# Mutating a minibinder against a Chloroflexota SHSP domain-containing protein

Our target was an SHSP domain-containing protein from unclassified Chloroflexota.

Target sequence: MDEFFSFQPLAELRMIREALRQLLEGGWAGPRDLLPSALTSVIVLTDVLDSGRALVVRASMPGVTAEHLKVTLTGDTLTIKGEVRVDPAMEGGTYLRRERHTTTFARTLRLPIAVDAGQAEAVLREGVLTLTLPKRESVLPRAIEVSTG

Starting minibinder: SSYESARRTLEALARRNPRLADRIREGLDVLPEEGASDEDRFYSGILMIFATQTGDEELLDLAIRKVRDYFRRLAQ

In silico complex, binder last:
Amino acid sequence: MDEFFSFQPLAELRMIREALRQLLEGGWAGPRDLLPSALTSVIVLTDVLDSGRALVVRASMPGVTAEHLKVTLTGDTLTIKGEVRVDPAMEGGTYLRRERHTTTFARTLRLPIAVDAGQAEAVLREGVLTLTLPKRESVLPRAIEVSTG
Amino acid sequence: SSYESARRTLEALARRNPRLADRIREGLDVLPEEGASDEDRFYSGILMIFATQTGDEELLDLAIRKVRDYFRRLAQ
């Protein structure tokens, strides 16, 4: 069956690991100690599957709603950007001090195969974005008719 | 909710990562069902998601331990 190809370069994974270790060992005060914004930009782990007639892209975007998700394709460059509002429905809560923050998850990928953006579909479900990007007709296999004549 | 989204992401990661699955589920069990805000649980889930995505078992264990200690202190 088709396999997803990871686009997280090994160097980025090492940077993520080191940043998380430094955060956790450096006196992490609690869950609201936000990750550095540069790290959140890198942590959108993205898998790409070639299904034969389409590329299927899956990106982990926990906490992002469709209202705050933007997906664009320019040429062969796919950009995925999502925002998480850190203060949902906390009307009964107490902020003794608040600097309003929006956590942004962003990833830019260069697609390996030409796709038809006009027929692309995107579904966000339970924090996972699934993009189905049909390949352009010019790159699909074509059956060659065999004649006996 | 945001926490439910993070929880389901961790469950999916556990299914995709057999080597880390028990640790991921341990992390989910550390999150209290009562007495904690959805935001605290959400960002704790996010931390564990990031740690899981590194593939580093020791880092995931460290994240789980830090989260467990936080909620224990909060309950006091």

All structures and binding outcomes here are predictions, untested by experiment.

## F42Y, T54D and V67L

Let's begin with three mutations together. The binder's Phe42 lay against target Pro62, Gly63 and Val84, its Thr54 against Ile16 and Arg17, and its Val67 against Trp28.

The trio was expected to weaken binding, so the starting design remained the running best. No reliable pose emerged. A charge beside target Ile16 may have been costly, but we can't separate the three changes.

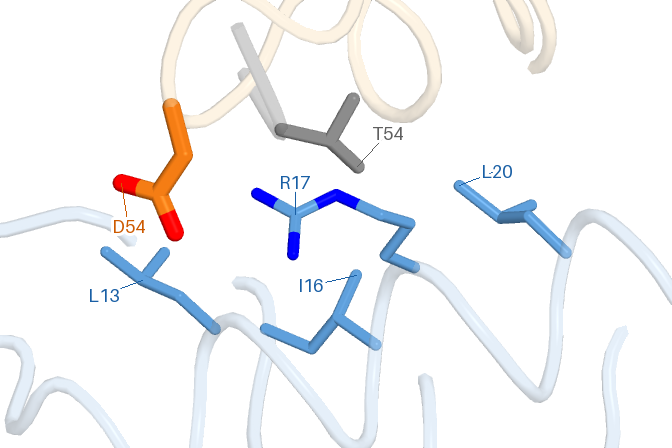
T54D overlaid on the earlier pose near target Ile16 and Arg17, with the old side chain gray, the new one orange and target residues blue. Throughout, dashed lines are the polar contacts of just the one model drawn; the text counts only contacts that most of the models share.

## V67W

Next, the binder's Val67, which touched target Trp28, alone became tryptophan.

The predicted binding verdict was unfavorable, and the candidate was dropped. It could not be placed with confidence; perhaps there was too little room for a larger side chain.

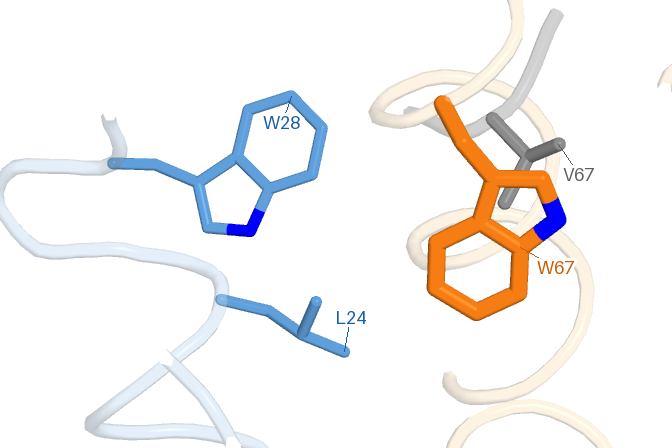
V67W with target Leu24 and Trp28.

## L47I and F50I

Both mutations sat in the binder's third helix. Leu47 rested on target Leu24 and Trp28, and Phe50 on Leu20, Leu35, Ile43 and Phe105.

Carrying this pair, the binder was probably stronger, and it became the running best. Ile47 only grazed the target, while Ile50 nestled among target Leu20, Leu39, Val42 and Ile43. A compact, branched side chain may suit that hydrophobic patch, though the credit belongs to the pair.

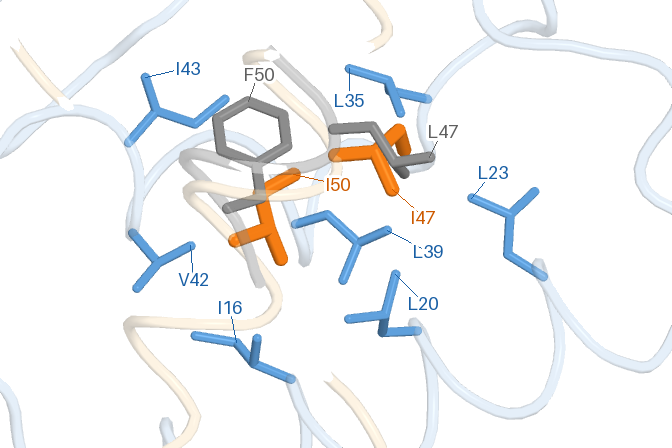
F50I and L47I with target Leu20, Leu35, Leu39, Val42 and Ile43.

## D38N

The binder's Asp38, also in the third helix, just brushed target Val86.

D38N against the running best was roughly a tie in predicted binding, and it was not kept. Asn38 made no lasting contact, suggesting that this peripheral charge mattered little.

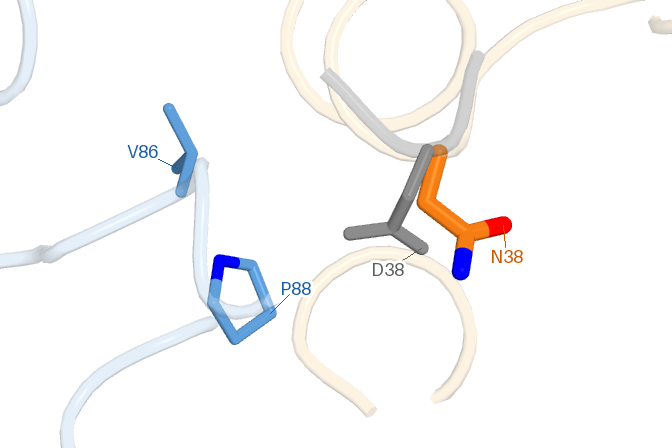
D38N with target Val86 and Pro88.

## L13A, S44T and Q53R

Here the binder's Leu13 touched target Leu45, its Ser44 skimmed Pro31, and its Gln53 lay on Val42 and Leu45.

These mutations made the modelled interaction much weaker and were discarded. Without a trustworthy pose, we can only suspect that shrinking one neighbor of target Leu45 and charging another spoiled the packing.

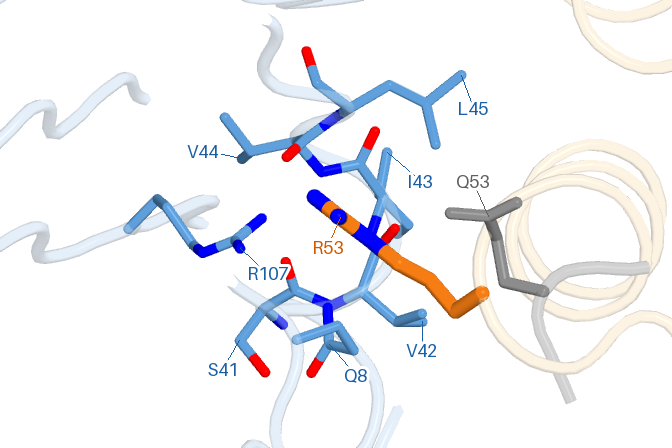
Q53R overlaid on the earlier pose near target Val42, Ile43 and Leu45.

## I46L

The binder's Ile46, midway along the third helix, met target Ile43, Pro62 and Phe105.

I46L was expected to improve binding, and we carried it forward. Leu46 touched target Leu35, Ile43 and Pro62, and the binder's Ile49 now reached target Ile43 too. With size and hydrophobicity unchanged, shape was the likely difference.

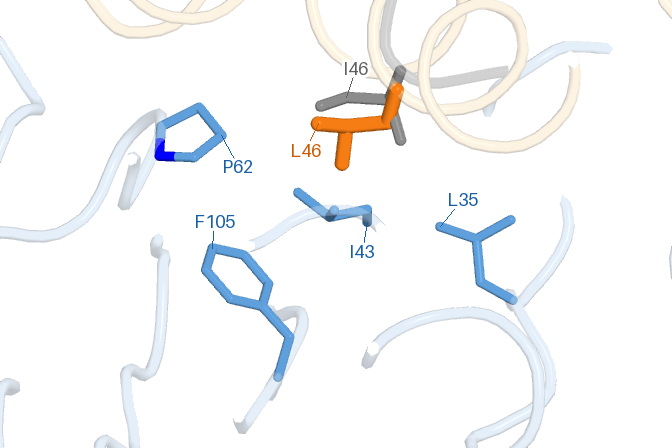
I46L with target Leu35, Ile43, Pro62 and Phe105.

## S5E

Over in the binder's first helix, Ser5 touched target Pro62 and hydrogen-bonded to the backbone of Gly63.

For S5E, the computed binding verdict was favorable, giving a new running best. Glu5 kept those contacts, reached target Glu126 and Gly127, and added a hydrogen bond to the Gly127 backbone. Its length apparently let it bridge two loops, with its carboxylate accepting backbone hydrogen bonds despite the acidic neighbor.

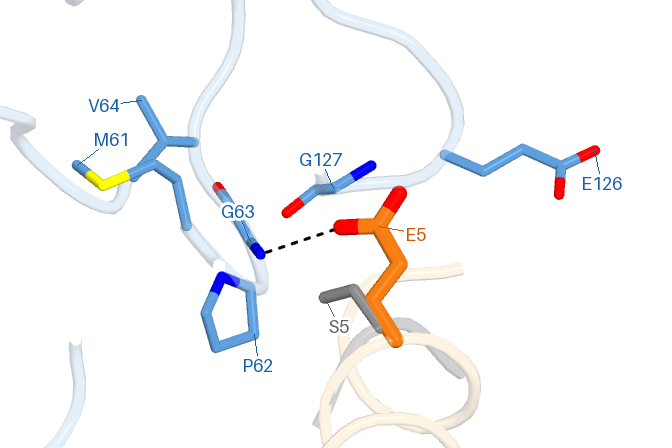
S5E with target Pro62, Gly63, Glu126 and Gly127.

## D40Y

The binder's Asp40, early in the third helix, sat against target Pro31 and formed a salt bridge with Arg32.

With D40Y, the binder was probably far weaker than the running best, and we set it aside. No dependable pose was found. Tyrosine cannot form that salt bridge, which plausibly accounts for the drop.

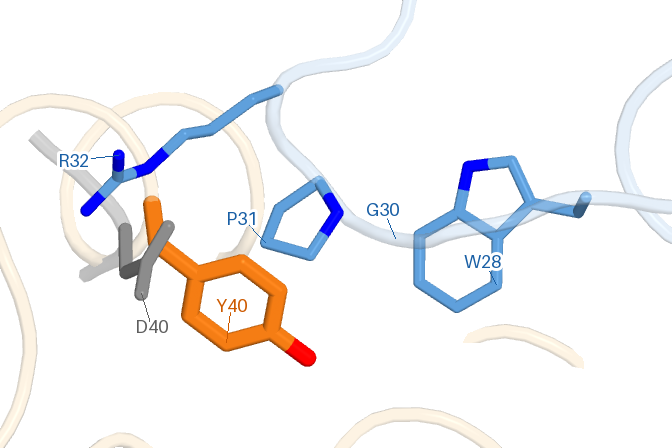
D40Y overlaid on the earlier pose near target Pro31 and Arg32.

## S44H, I47V and I50L

The binder's Ser44 lightly touched target Pro31, and its Ile47 grazed Leu24 and Leu35. Its Ile50 lay among Leu20, Leu35, Leu39, Val42 and Ile43.

In predicted binding, the running best won by a wide margin and stayed. His44 and Val47 both met target Trp28, but Leu50 retained only Leu39 and Val42. Poorer filling of that patch may have contributed, though no mutation was tested alone.

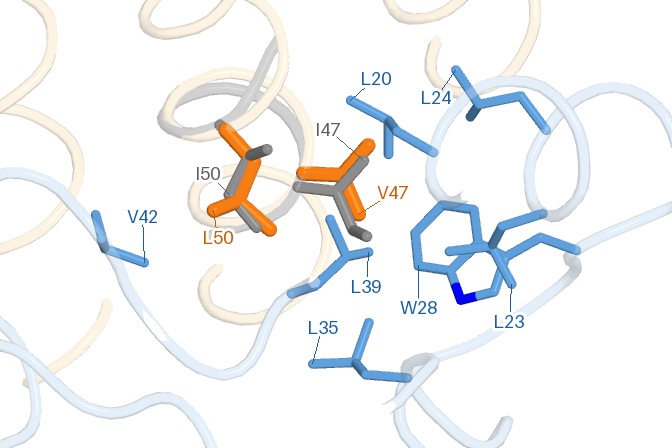
I50L and I47V with target Leu20, Trp28, Leu35, Leu39 and Val42.

## A12T, L13I and Y43F

The binder's Ala12 had no regular partner, and its Leu13 touched target Leu45. Its Tyr43 rested on Pro31 and hydrogen-bonded to Thr103.

Relative to the running best, the trio made the predicted interaction stronger, and all three were adopted. Thr12 stayed clear of the target, Ile13 kept Leu45, and Phe43 gave up the hydrogen bond while packing against Pro31 and Val86. A plain ring may suit those nonpolar neighbors, but we can't single it out.

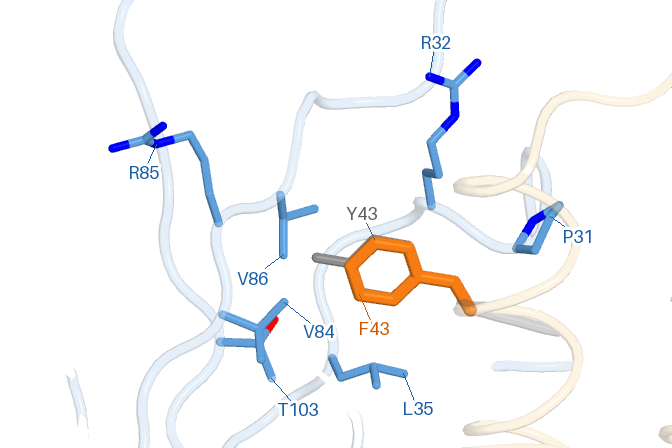
Y43F with target Pro31, Val86 and Thr103.

## E5F and T9I

Back in the first helix, the binder's Glu5 hydrogen-bonded to target Gly63 and Gly127, and its Thr9 touched Leu45.

The pair was expected to weaken binding sharply and was left behind. Ile9 added target Ser60 and Pro62, but Phe5 kept only Pro62, and the binder's Arg8 lost its salt bridge to Glu126. The new packing seemingly could not repay the lost polar contacts.

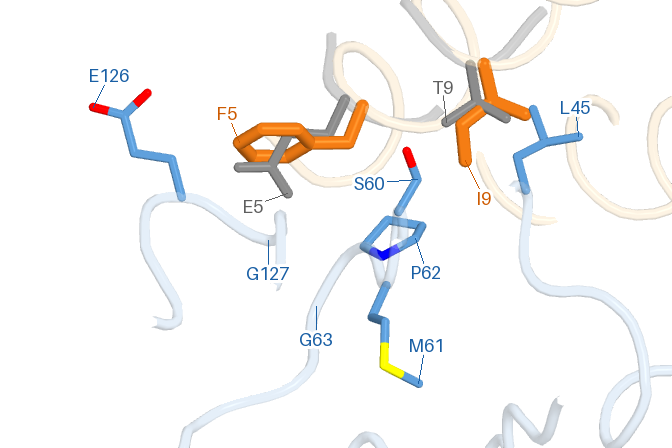
E5F and T9I with target Leu45, Pro62, Gly63, Glu126 and Gly127.

## Q53H

The binder's Gln53, late in the third helix, lay across target Val42 and Leu45.

Looking at Q53H, the modelled binding verdict was unfavorable, so glutamine stayed. His53 touched target Ile43 instead, and the binder's Thr9 lost Leu45. A rigid ring may have followed this surface less well than glutamine did.

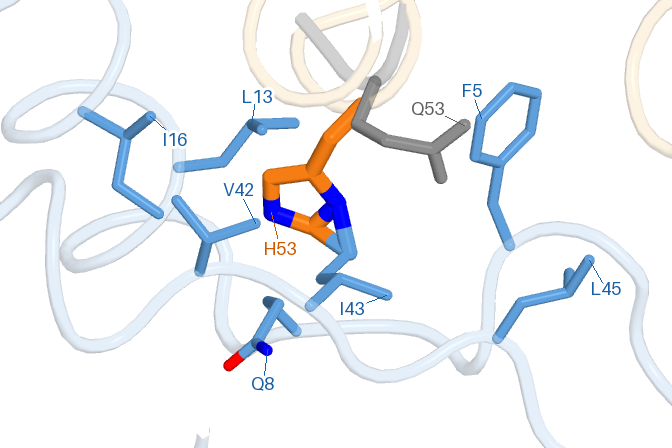
Q53H with target Val42, Ile43 and Leu45.

## A63E

In the binder's fourth helix, Ala63 made only glancing contact with target Leu24.

Carrying A63E, the binder was probably much weaker, and the mutation went no further. The model offered no convincing pose. Presumably a larger, charged side chain was hard to accommodate beside the target's leucines.

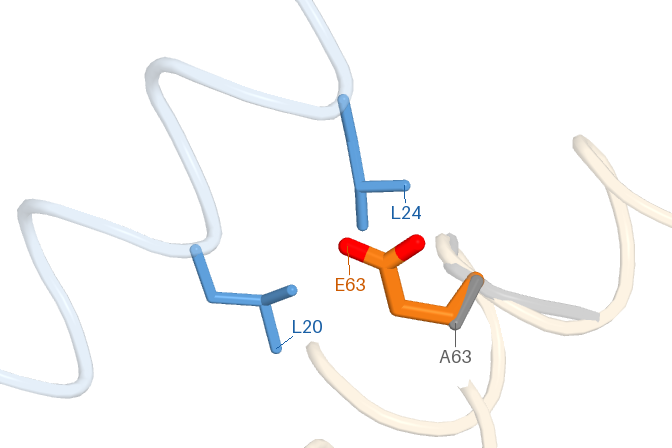
A63E overlaid on the earlier pose near target Leu20 and Leu24.

## F43A

Now consider the binder's Phe43, whose ring packed against target Pro31 and Val86.

Against F43A, the running best held a large advantage in computed binding and was retained. Ala43 touched target Pro31 and Leu35 but not Val86, and more distant contacts vanished, including the salt bridge from binder Arg8 to Glu126. The ring's bulk probably helped seat the whole binder.

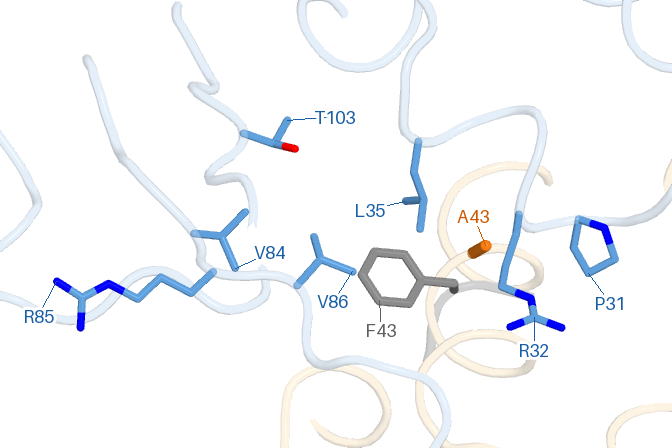
F43A with target Pro31, Leu35 and Val86.

## S2D, E5Y and D40N

The binder's Ser2 skimmed target Gly63, its Glu5 hydrogen-bonded to Gly63 and Gly127, and its Asp40 paired with Arg32.

Together these made the predicted interaction far weaker, and none was kept. Asp2 still only skimmed target Gly63, Tyr5 held just Pro62, and Asn40 just Pro31. Losing the hydrogen bonds and salt bridge likely hurt, in proportions we can't tell.

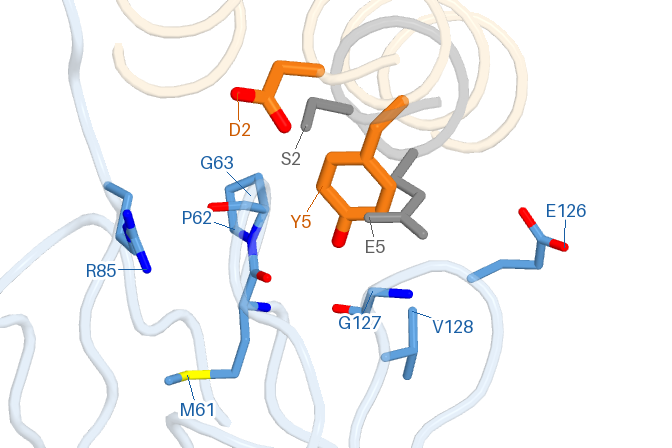
E5Y and S2D with target Pro62, Gly63, Glu126 and Gly127.

## L59D

The binder's Leu59, in the fourth helix, leaned on target Arg17 and Arg21.

L59D was expected to weaken binding, so leucine stayed. Yet Asp59 formed salt bridges with both arginines. Arginine also has a nonpolar stem, and covering it may have been worth more than pairing charges that water could already satisfy.

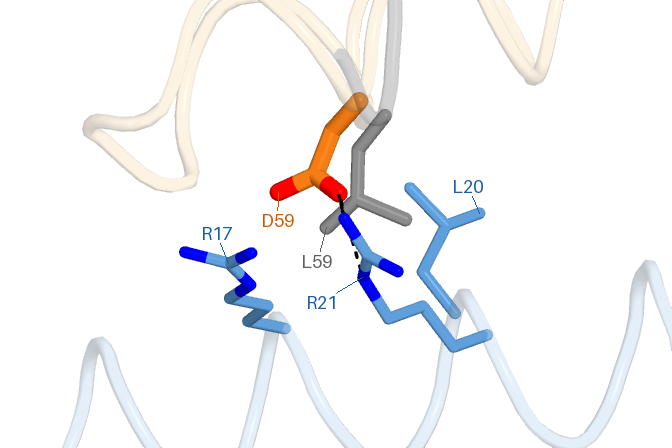
L59D with target Arg17, Leu20 and Arg21.

## E5F

This candidate changed only the binder's Glu5, which spanned the target loops carrying Gly63 and Gly127.

The predicted binding verdict was strongly unfavorable, and glutamate remained. Phe5 packed against target Ile43, Met61, Pro62 and Val84, but the hydrogen bonds disappeared. The binder's Arg8 lost Glu126, and its Phe42 left Pro62 and Gly63. So this mutation sufficed for a large predicted loss, probably by releasing the loops and displacing its neighbors.

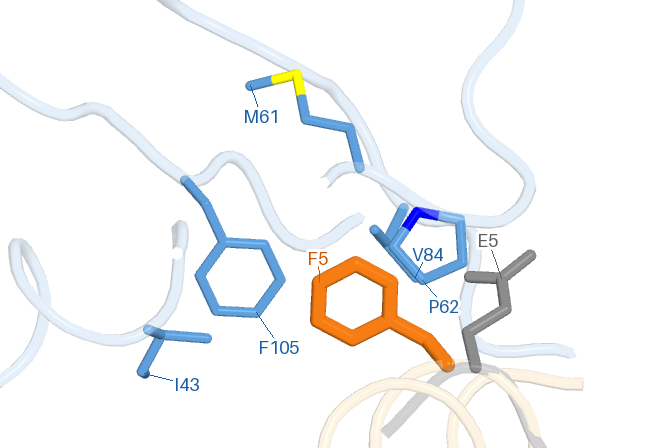
E5F with target Ile43, Met61, Pro62 and Val84, the old binder overlaid on the new pose.

## D40I and D56E

Each of these binder aspartates formed a salt bridge: Asp40 with target Arg32, and Asp56, in a loop, with Arg21.

With both mutations, the binder was probably far weaker, and the running best stood. The pose shifted: Ile40 had no stable contact, Glu56 switched to target Arg17, and the binder's Glu5 lost Pro62, Gly63 and Glu126. That fits an anchoring role for Asp40, although D56E may have contributed.

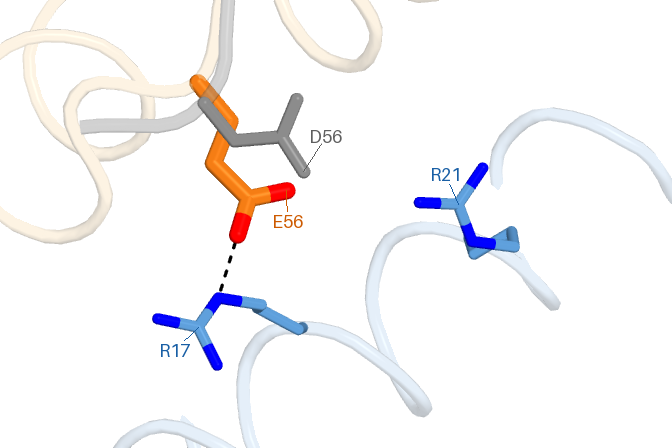
D56E with target Arg17 and Arg21, the old binder overlaid on the new pose.

## D56S, L62I and K66S

The binder's Asp56 paired with target Arg21, and its Leu62 touched Leu24 and Glu25. Its Lys66 lay on Leu24 and Trp28 and hydrogen-bonded to the Leu24 backbone.

In modelled binding, the advantage went heavily to the running best, and the candidate was dropped. Ser56 lost touch with the target, Ile62 kept only Leu24, and Ser66 only Trp28. Together they probably loosened the hold on this target helix.

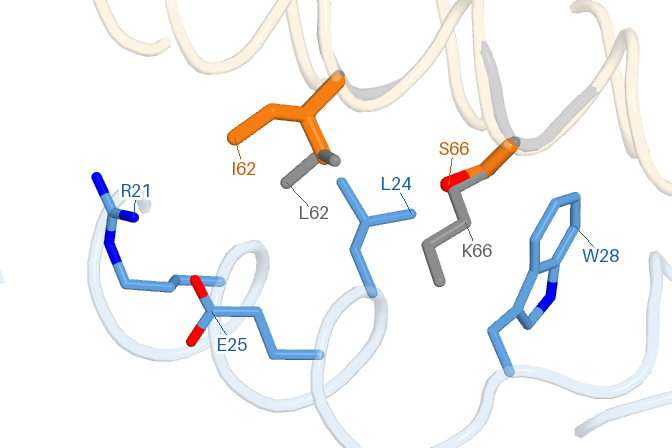
L62I and K66S with target Arg21, Leu24, Glu25 and Trp28.

## The resulting design

The best design overall carried L47I, F50I, I46L, S5E, A12T, L13I and Y43F. It was predicted to bind far better than the start, with a confidently modelled interface.

Final sequence: SSYEEARRTLETIARRNPRLADRIREGLDVLPEEGASDEDRFFSGLIMIIATQTGDEELLDLAIRKVRDYFRRLAQ

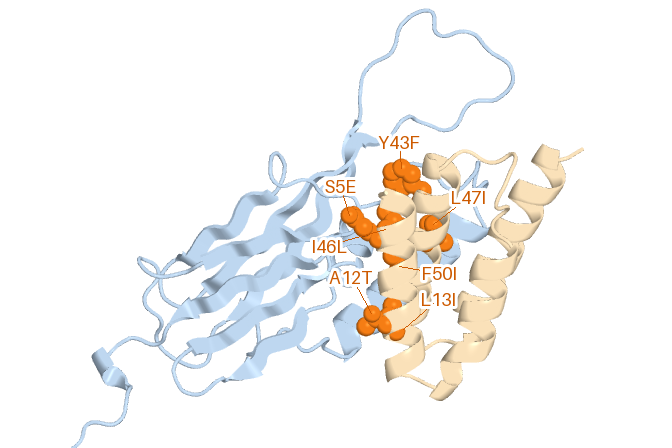
The final complex, with the target pale blue, the binder pale orange and side chains that differ from the start as orange spheres.

## What this target wants

So what did the predictions favor? At the center, they favored well-fitted hydrophobic side chains on the binder's third helix: Leu46 against target Ile43 and Phe105, and Ile50 among Leu20, Leu39, Val42 and Ile43. Beside these sat the binder's rings, Phe42 on target Pro62 and Val84, and Phe43 on Pro31 and Val86. Binder Thr9, Ile13 and Gln53 covered target Leu45.

Around that core, they favored specific polar anchors. Binder Glu5 bonded to the backbones of target Gly63 and Gly127, and Asp40 paired with Arg32. Binder Arg8 with target Glu126, Asp56 with Arg21, and Lys66 with the Leu24 backbone also belonged to this rim, though none was tested alone.

They argued against aromatic rings at binder position 5, removing the charge at 40 or the ring at 43, and placing histidine at 53, glutamate at 63 or tryptophan at 67. And at position 59, even facing two target arginines, they preferred leucine's packing to aspartate's salt bridges.